Side-chain swaps in a minibinder against a luciferase domain-containing protein

The target is a luciferase domain-containing protein from a Chloroflexota bacterium.

Target sequence: MDETTTRRPSGVAAQIRGTVETWDGVSIHPHRFGGLEFRAGGRELGHLHGDALADLLLPKSVHDQAISDGRAQPHHVLPQSNWVSVYIREPEQVQDVVDLLHAAYDRAIKHPVRDRASE

Starting binder: SIIDKLDLSPEMKKALKKMKIKMTRIYAKVKKANGGKFTPKGQKELVKKMVEKFDLKENQVYDMYFNND

Folding the sequences together gives this model.
């Protein structure tokens, strides 16, 4: 039996992290329930629950487009928010998650959090 | 429910369902108190309540609900 003939999306979190961690200014943190969380510019971009679910925090226009074009669904907990959920069932969806994370990243780098009260 | 389909422990699923109920209730209450829309005052109120209740940062709550690019 050749273990390499198993066809299921495995290593999804590692693949996404492997790409995202190369982006200048990105950091990776533990997320609740054993997940991985990506941040940049002082903002959360999104997080992964294992290899099967990505929750991504998007600017509203990107949120609306991702749902409209079927790359993502309204968030499983907070459907009124700018969160989306991607239920990863096929390896090809890894790139969809990366692309959406990149849109969140671009906004986060352009508009980093300012934490100085005097300003 | 979509939460029931997640590959998580029953305890984690229960925690997510509780969080969903609490966050949804706070969102709806503040929105209603502000006439069904979020004025600048209503935005500050929602941010404050979410930060206090869920150990969130102010920028996270803003990004969740008010990042209307």
């Amino acid at each position: 039996m050749d273990e390499t003939t198993t066809r299921r999306p495995s290593g999804v979190a590692a693949q996404i992290r492997g790409t995202v961690e190369t982006w200048d200014g990105v950091s990776i943190h533990p997320h609740r329930f054993g997940g991985l969380e990506f941040r940049a510019g002082g903002r959360e971009l999104g997080h992964l629950h294992g290899d099967a679910l990505a929750d991504l925090l998007l600017p509203k226009s990107v949120h609306d487009q991702a749902i409209s074009d079927g790359r993502a669904q309204p968030h499983h907990v907070l459907p009124q928010s700018n969160w989306v959920s991607v239920y990863i069932r096929e390896p090809e969806q890894v790139q969809d998650v990366v692309d959406l994370l990149h849109a969140a990243y671009d906004r986060a780098i352009k508009h980093p959090v300012r934490d100085r009260a005097s300003e | 429910s979509i939460i029931d389909k997640l590959d998580l422990s029953p305890e984690m699923k229960k925690a997510l369902k509780k969080m969903k109920i609490k966050m949804t209730r706070i969102y709806a209450k503040v929105k209603k108190a502000n006439g069904g829309k979020f004025t600048p005052k209503g935005q500050k109120e929602l941010v404050k309540k979410m930060v206090e209740k869920f150990d969130l940062k102010e920028n996270q709550v803003y990004d969740m609900y008010f990042n209307n690019d």

All structures and effects here come from computed predictions and their comparison, not from measurement.

1. T24→P/K53→N is predicted to stabilize the complex and becomes the working design. In helix 1, the threonine grazes target V77, whereas proline grazes target Q80. Position 53, in helix 2, has no lasting contact either way. Nearby, binder M19 settles against target F33, so proline may help by adjusting the helix, though the two swaps cannot be separated.

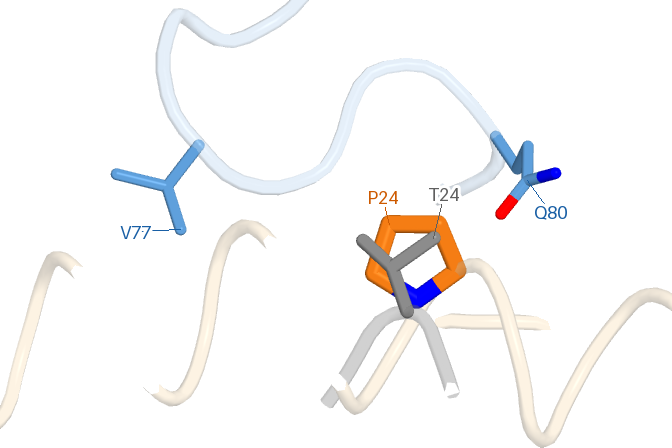
T24→P beside target V77 and Q80, with the old side chain gray, the new one orange and target residues blue. Only one of the repeated predictions is pictured each time, with dashes for its possible hydrogen bonds; the description keeps to bonds found in a majority of the models.

2. M12→Q/M23→S is predicted to bind far better, and both helix 1 swaps are kept. Glutamine still rests on target F33 and adds a hydrogen bond to the target's R32 backbone. Serine gives up most of methionine's packing against target L78, but binder M19 now meets target V77 and L78, perhaps because the smaller neighbor leaves it room.

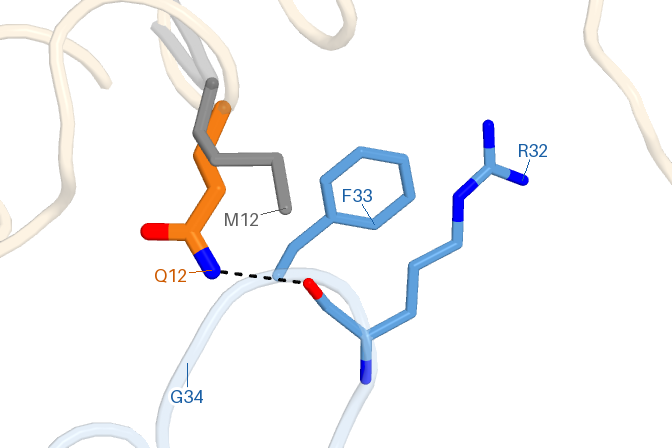
M12→Q with target R32, F33 and G34.

3. With L8→A/D55→G/Q60→E/N67→P, predicted binding improves, making this mutant the working design. The loop contacts change little: positions 8 and 67 still skim the target, and the backbone at 55 still hydrogen-bonds to target R32. In helix 3, E60 comes near the oppositely charged target R39. The benefit may be indirect, as binder S23 gains a hydrogen bond to the target's V77 backbone, while binder P24 and M64 meet target P79 and S81, respectively.

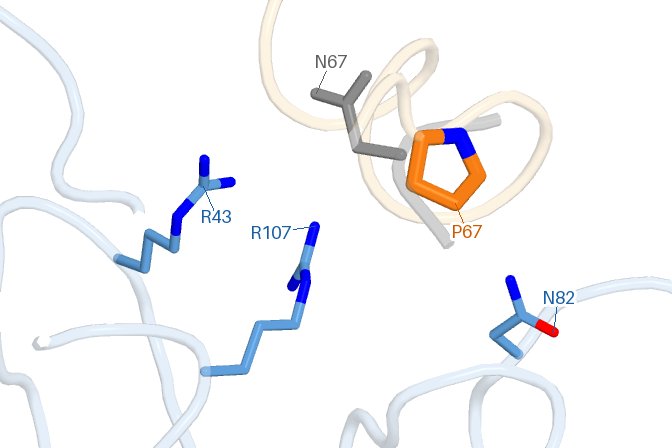
N67→P with target R43, N82 and R107.

4. M19→L/F54→Q is predicted to destabilize the complex greatly and is dropped. Binder M19 lies across target F33, V77 and L78, while F54 in helix 2 only brushes target R32. The mutant cannot be placed reliably, so contacts do not reveal which swap matters.

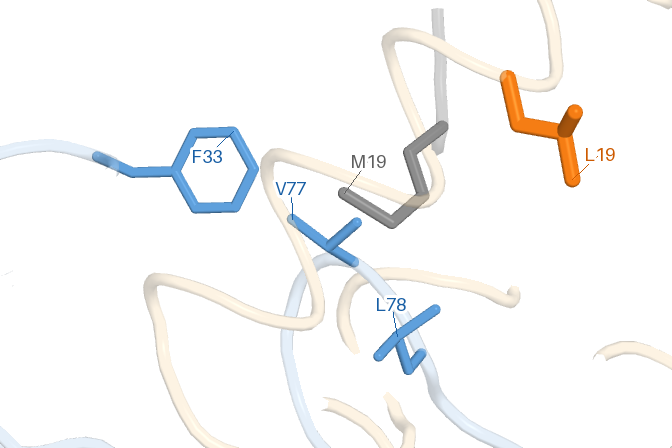
M19→L overlaid on the working design's pose, with target F33, V77 and L78.

5. L16→A/L56→K is predicted to bind far worse and is not kept. In helix 1, alanine loses leucine's contact with target F33, and binder A15 and M19 leave that ring too. In the loop beside the new lysine, G55 loses its hydrogen bond to target R32. Alanine may be too short to hold the nonpolar cluster together, although lysine could also contribute.

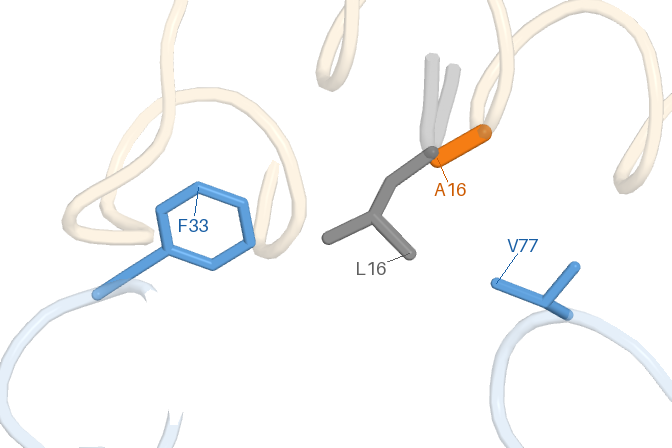
L16→A with target F33 and V77.

6. For L16→R/D69→Q, the prediction is a much less stable complex, so the working design stands. The binder shifts, and arginine no longer covers target F33 as leucine does. At the binder's tail, neutral glutamine forfeits the salt bridge to target R107. Either loss could plausibly hurt.

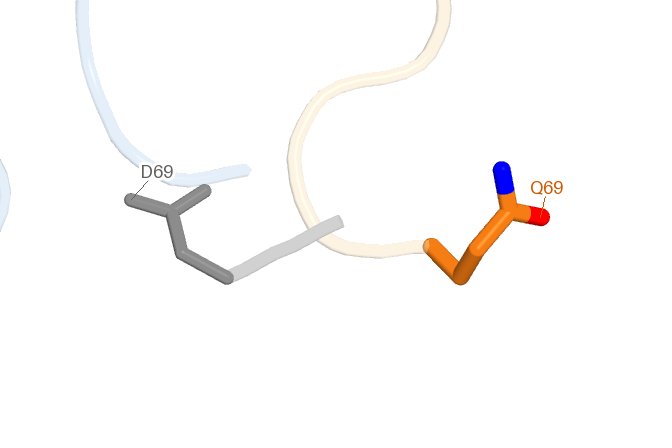
D69→Q with the old binder overlaid on the new pose and no target residue near enough to draw.

7. L6→I/D7→E/S23→R/E60→D sharply worsens predicted binding and is discarded. In the working design, loop residue L6 leans on target H49 and S23 bonds to the target's V77 backbone. Arginine may be too bulky for serine's place, but with four swaps and no trustworthy pose, that is a guess.

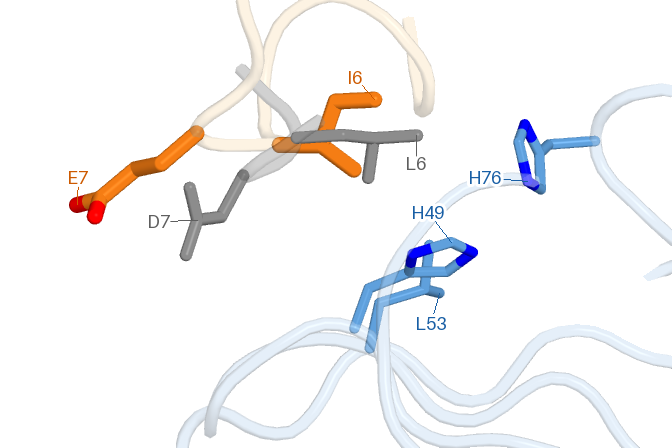
L6→I/D7→E overlaid on the working design's pose, with target H49, L53 and H76.

8. Q12→M/P24→T, which restores two starting residues, is predicted to bind about as well, and the working design stays. Methionine lacks glutamine's contacts with target R32 and F33, while threonine trades proline's packing on target P79 for a hydrogen bond to target Q80. Losses and gains may cancel.

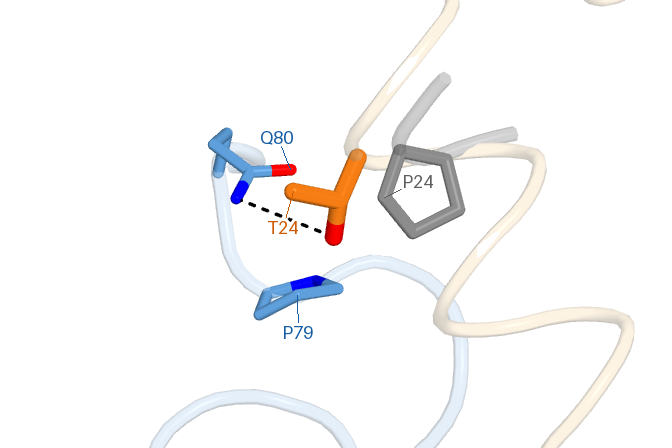
P24→T with target P79 and Q80.

9. I2→F/I3→K is predicted to destabilize the complex severely and is set aside. In the binder's opening loop, I2 nestles against target H76 and Y87, and I3 lightly meets target H76 and V77. Neither replacement holds a contact, and the binder moves, suggesting that these isoleucines help position it.

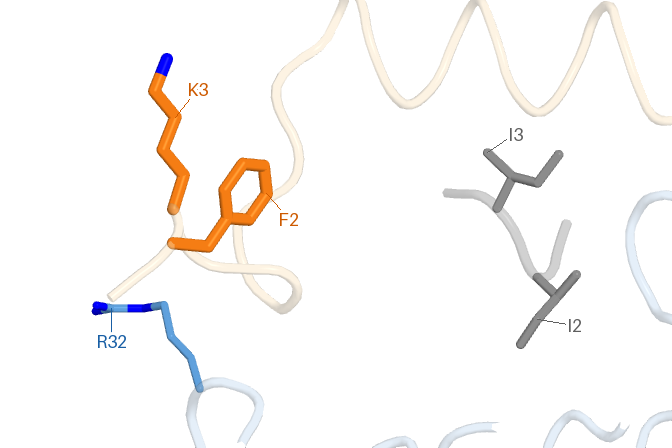
I2→F/I3→K with target R32, the old binder overlaid on the new pose.

10. Y27→Q/M64→Y is expected to bind far worse and goes no further. Y27 in helix 1 rests on target Q80, while M64 in helix 3 fits against target S81 and W83 and shares a backbone hydrogen bond with target N82. A rigid ring may not fit where flexible methionine does, but the mutant's placement is too uncertain to tell.

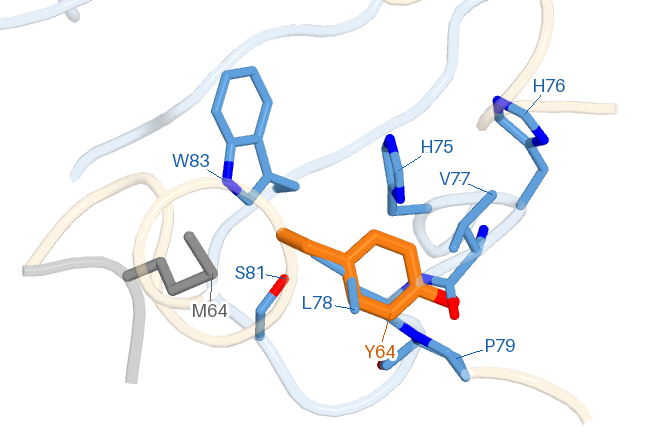
M64→Y overlaid on the working design's pose, with target residues including L78, S81 and W83.

11. M19→D/K20→I leaves predicted stability essentially unchanged and is not adopted. In helix 1, aspartate loses nearly all of methionine's nonpolar contacts, while isoleucine sits on target V77 as lysine does. Binder L6, D7 and A8 now gather on target F33, which may compensate. Despite its central place, M19 appears replaceable in this pairing.

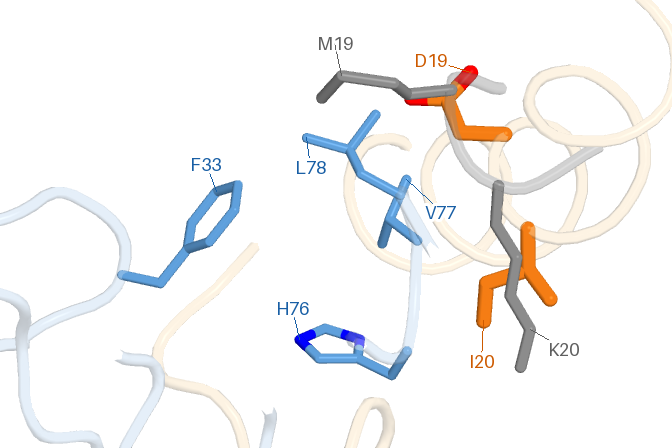
M19→D/K20→I with target F33, H76, V77 and L78.

12. K20→Q/G42→E brings a large predicted destabilization, so neither swap is retained. Binder K20 contacts target V77, whereas G42 in helix 2 has no persistent target partner. No dependable pose emerges for the mutant, leaving the cause unexplained.

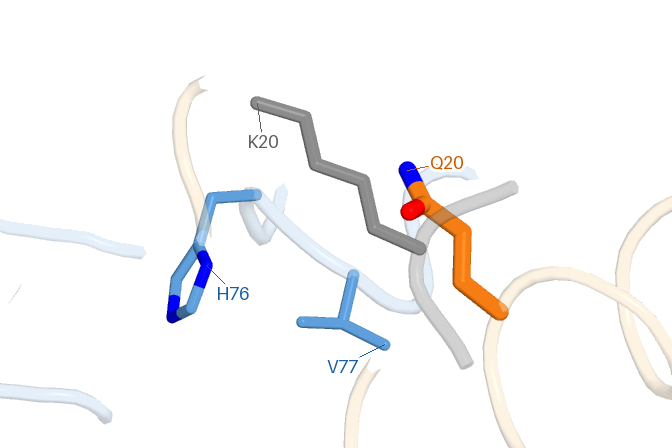
K20→Q with target H76 and V77.

13. The K20→Y/S23→W mutant is predicted to bind much worse and is dropped. Both original helix 1 residues contact target V77, so two large rings could crowd that loop. This remains an inference, since the mutant has no reliable placement.

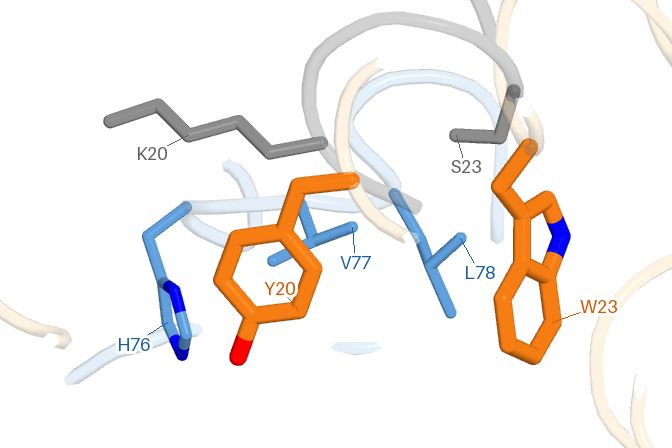
K20→Y/S23→W with target H76, V77 and L78.

14. A8→Y/A15→R/Y27→F/L56→F is predicted to destabilize the complex and is not carried forward. The new loop tyrosine hydrogen-bonds to target H49, F27 keeps its contact with target Q80, and F56 grazes target L78. However, helix 1 positions 15, 16 and 19 all come off target F33. That loss, possibly caused by the long, charged arginine, seems to outweigh the new bond.

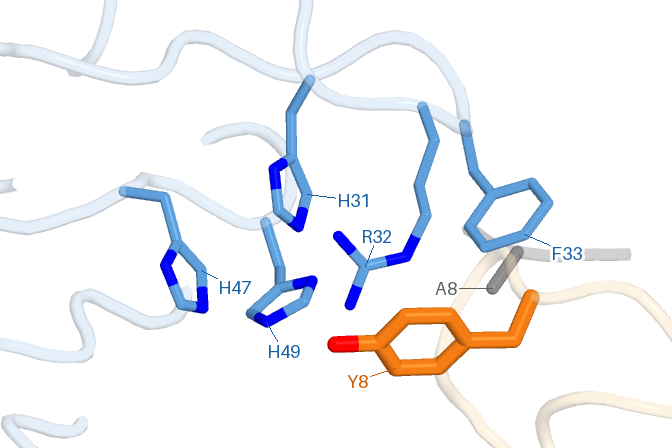
A8→Y with target H31, R32, F33, H47 and H49.

15. With K20→R/Y65→W, predicted binding is far worse, and the working design is unchanged. Arginine stays on target V77 and adds a hydrogen bond to the target's H76 backbone. In helix 3, tryptophan keeps target S81 but exchanges target Q80 for L78. The larger side chains may displace their neighbors, since binder S23, P24 and M64 lose contacts with target V77, P79 and S81, respectively.

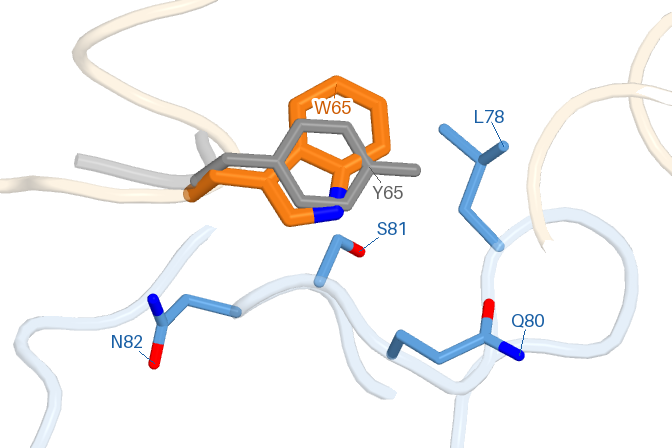
Y65→W with target L78, Q80, S81 and N82.

16. L6→F/Y27→P is predicted to be strongly destabilizing and is discarded. It replaces the loop leucine on target H49 and the helix 1 tyrosine on target Q80. Proline could distort the helix and phenylalanine could crowd the loop, but there is no credible pose to check either idea against.

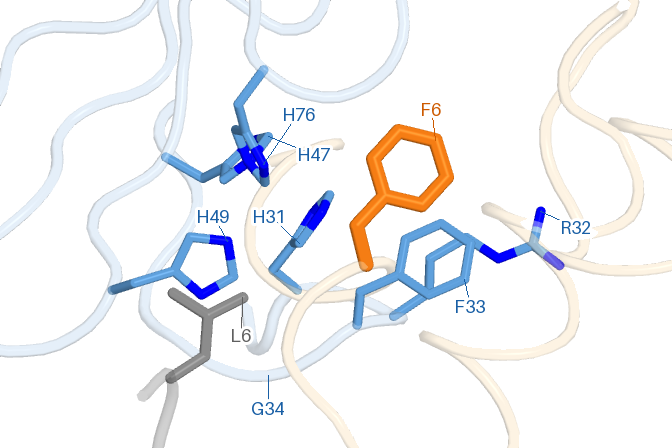
L6→F overlaid on the working design's pose, with target residues including F33, H47, H49 and H76.

17. G55→Q/D69→Q is predicted to bind worse, so both loop swaps are left out. Position 55 loses its backbone hydrogen bond to target R32, which may have benefited from glycine's flexibility here, although aspartate also makes it in an earlier design. As in mutant 6, Q69 lets go of target R107 and H111, which suggests that the tail's negative charge is useful.

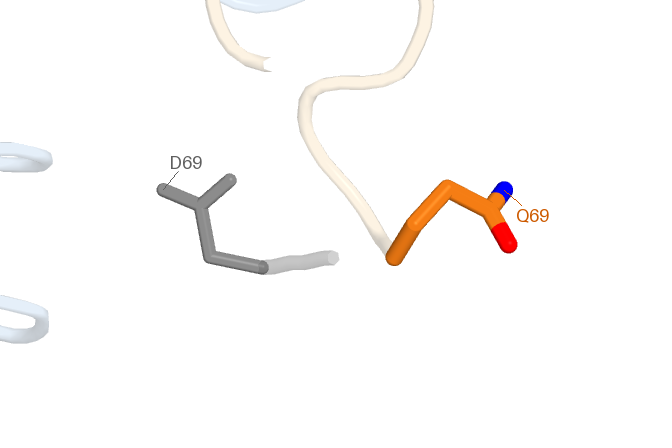
D69→Q, with the old binder superimposed on the new pose and no target residue within drawing range.

The best design overall is mutant 3, which carries L8→A/M12→Q/M23→S/T24→P/K53→N/D55→G/Q60→E/N67→P. It has a confidently modelled interface and is predicted to bind far better than the starting binder.

Final binder: SIIDKLDASPEQKKALKKMKIKSPRIYAKVKKANGGKFTPKGQKELVKKMVENFGLKENEVYDMYFPND

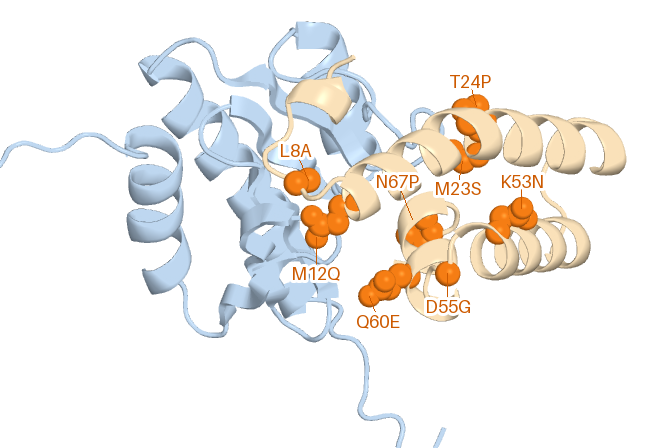
The final complex, with the target pale blue, the binder pale orange and side chains that differ from the start as orange spheres.

Against this target, the predictions favor nonpolar cover for target F33, supplied by a small residue at binder position 15, leucine at 16 and, less strictly, methionine at 19. Along the target's V77 to W83 stretch, they favor a small hydrogen-bonding residue at binder 23, an aromatic ring at 27, flexible methionine at 64 and tyrosine at 65. Aliphatic binder residues I2 and L6 suit target H76, Y87 and H49, while acidic binder residues D63 and D69 complement the positive patch of target R43 and R107.

The predictions disfavor mutants that shrink or charge binder position 16, put bulk at 23, replace the opening isoleucines, enlarge 64 or 65, or neutralize 69. A new hydrogen bond does not guarantee better predicted binding when existing packing is lost. Because no swap is tested alone, these preferences are inferred from combinations.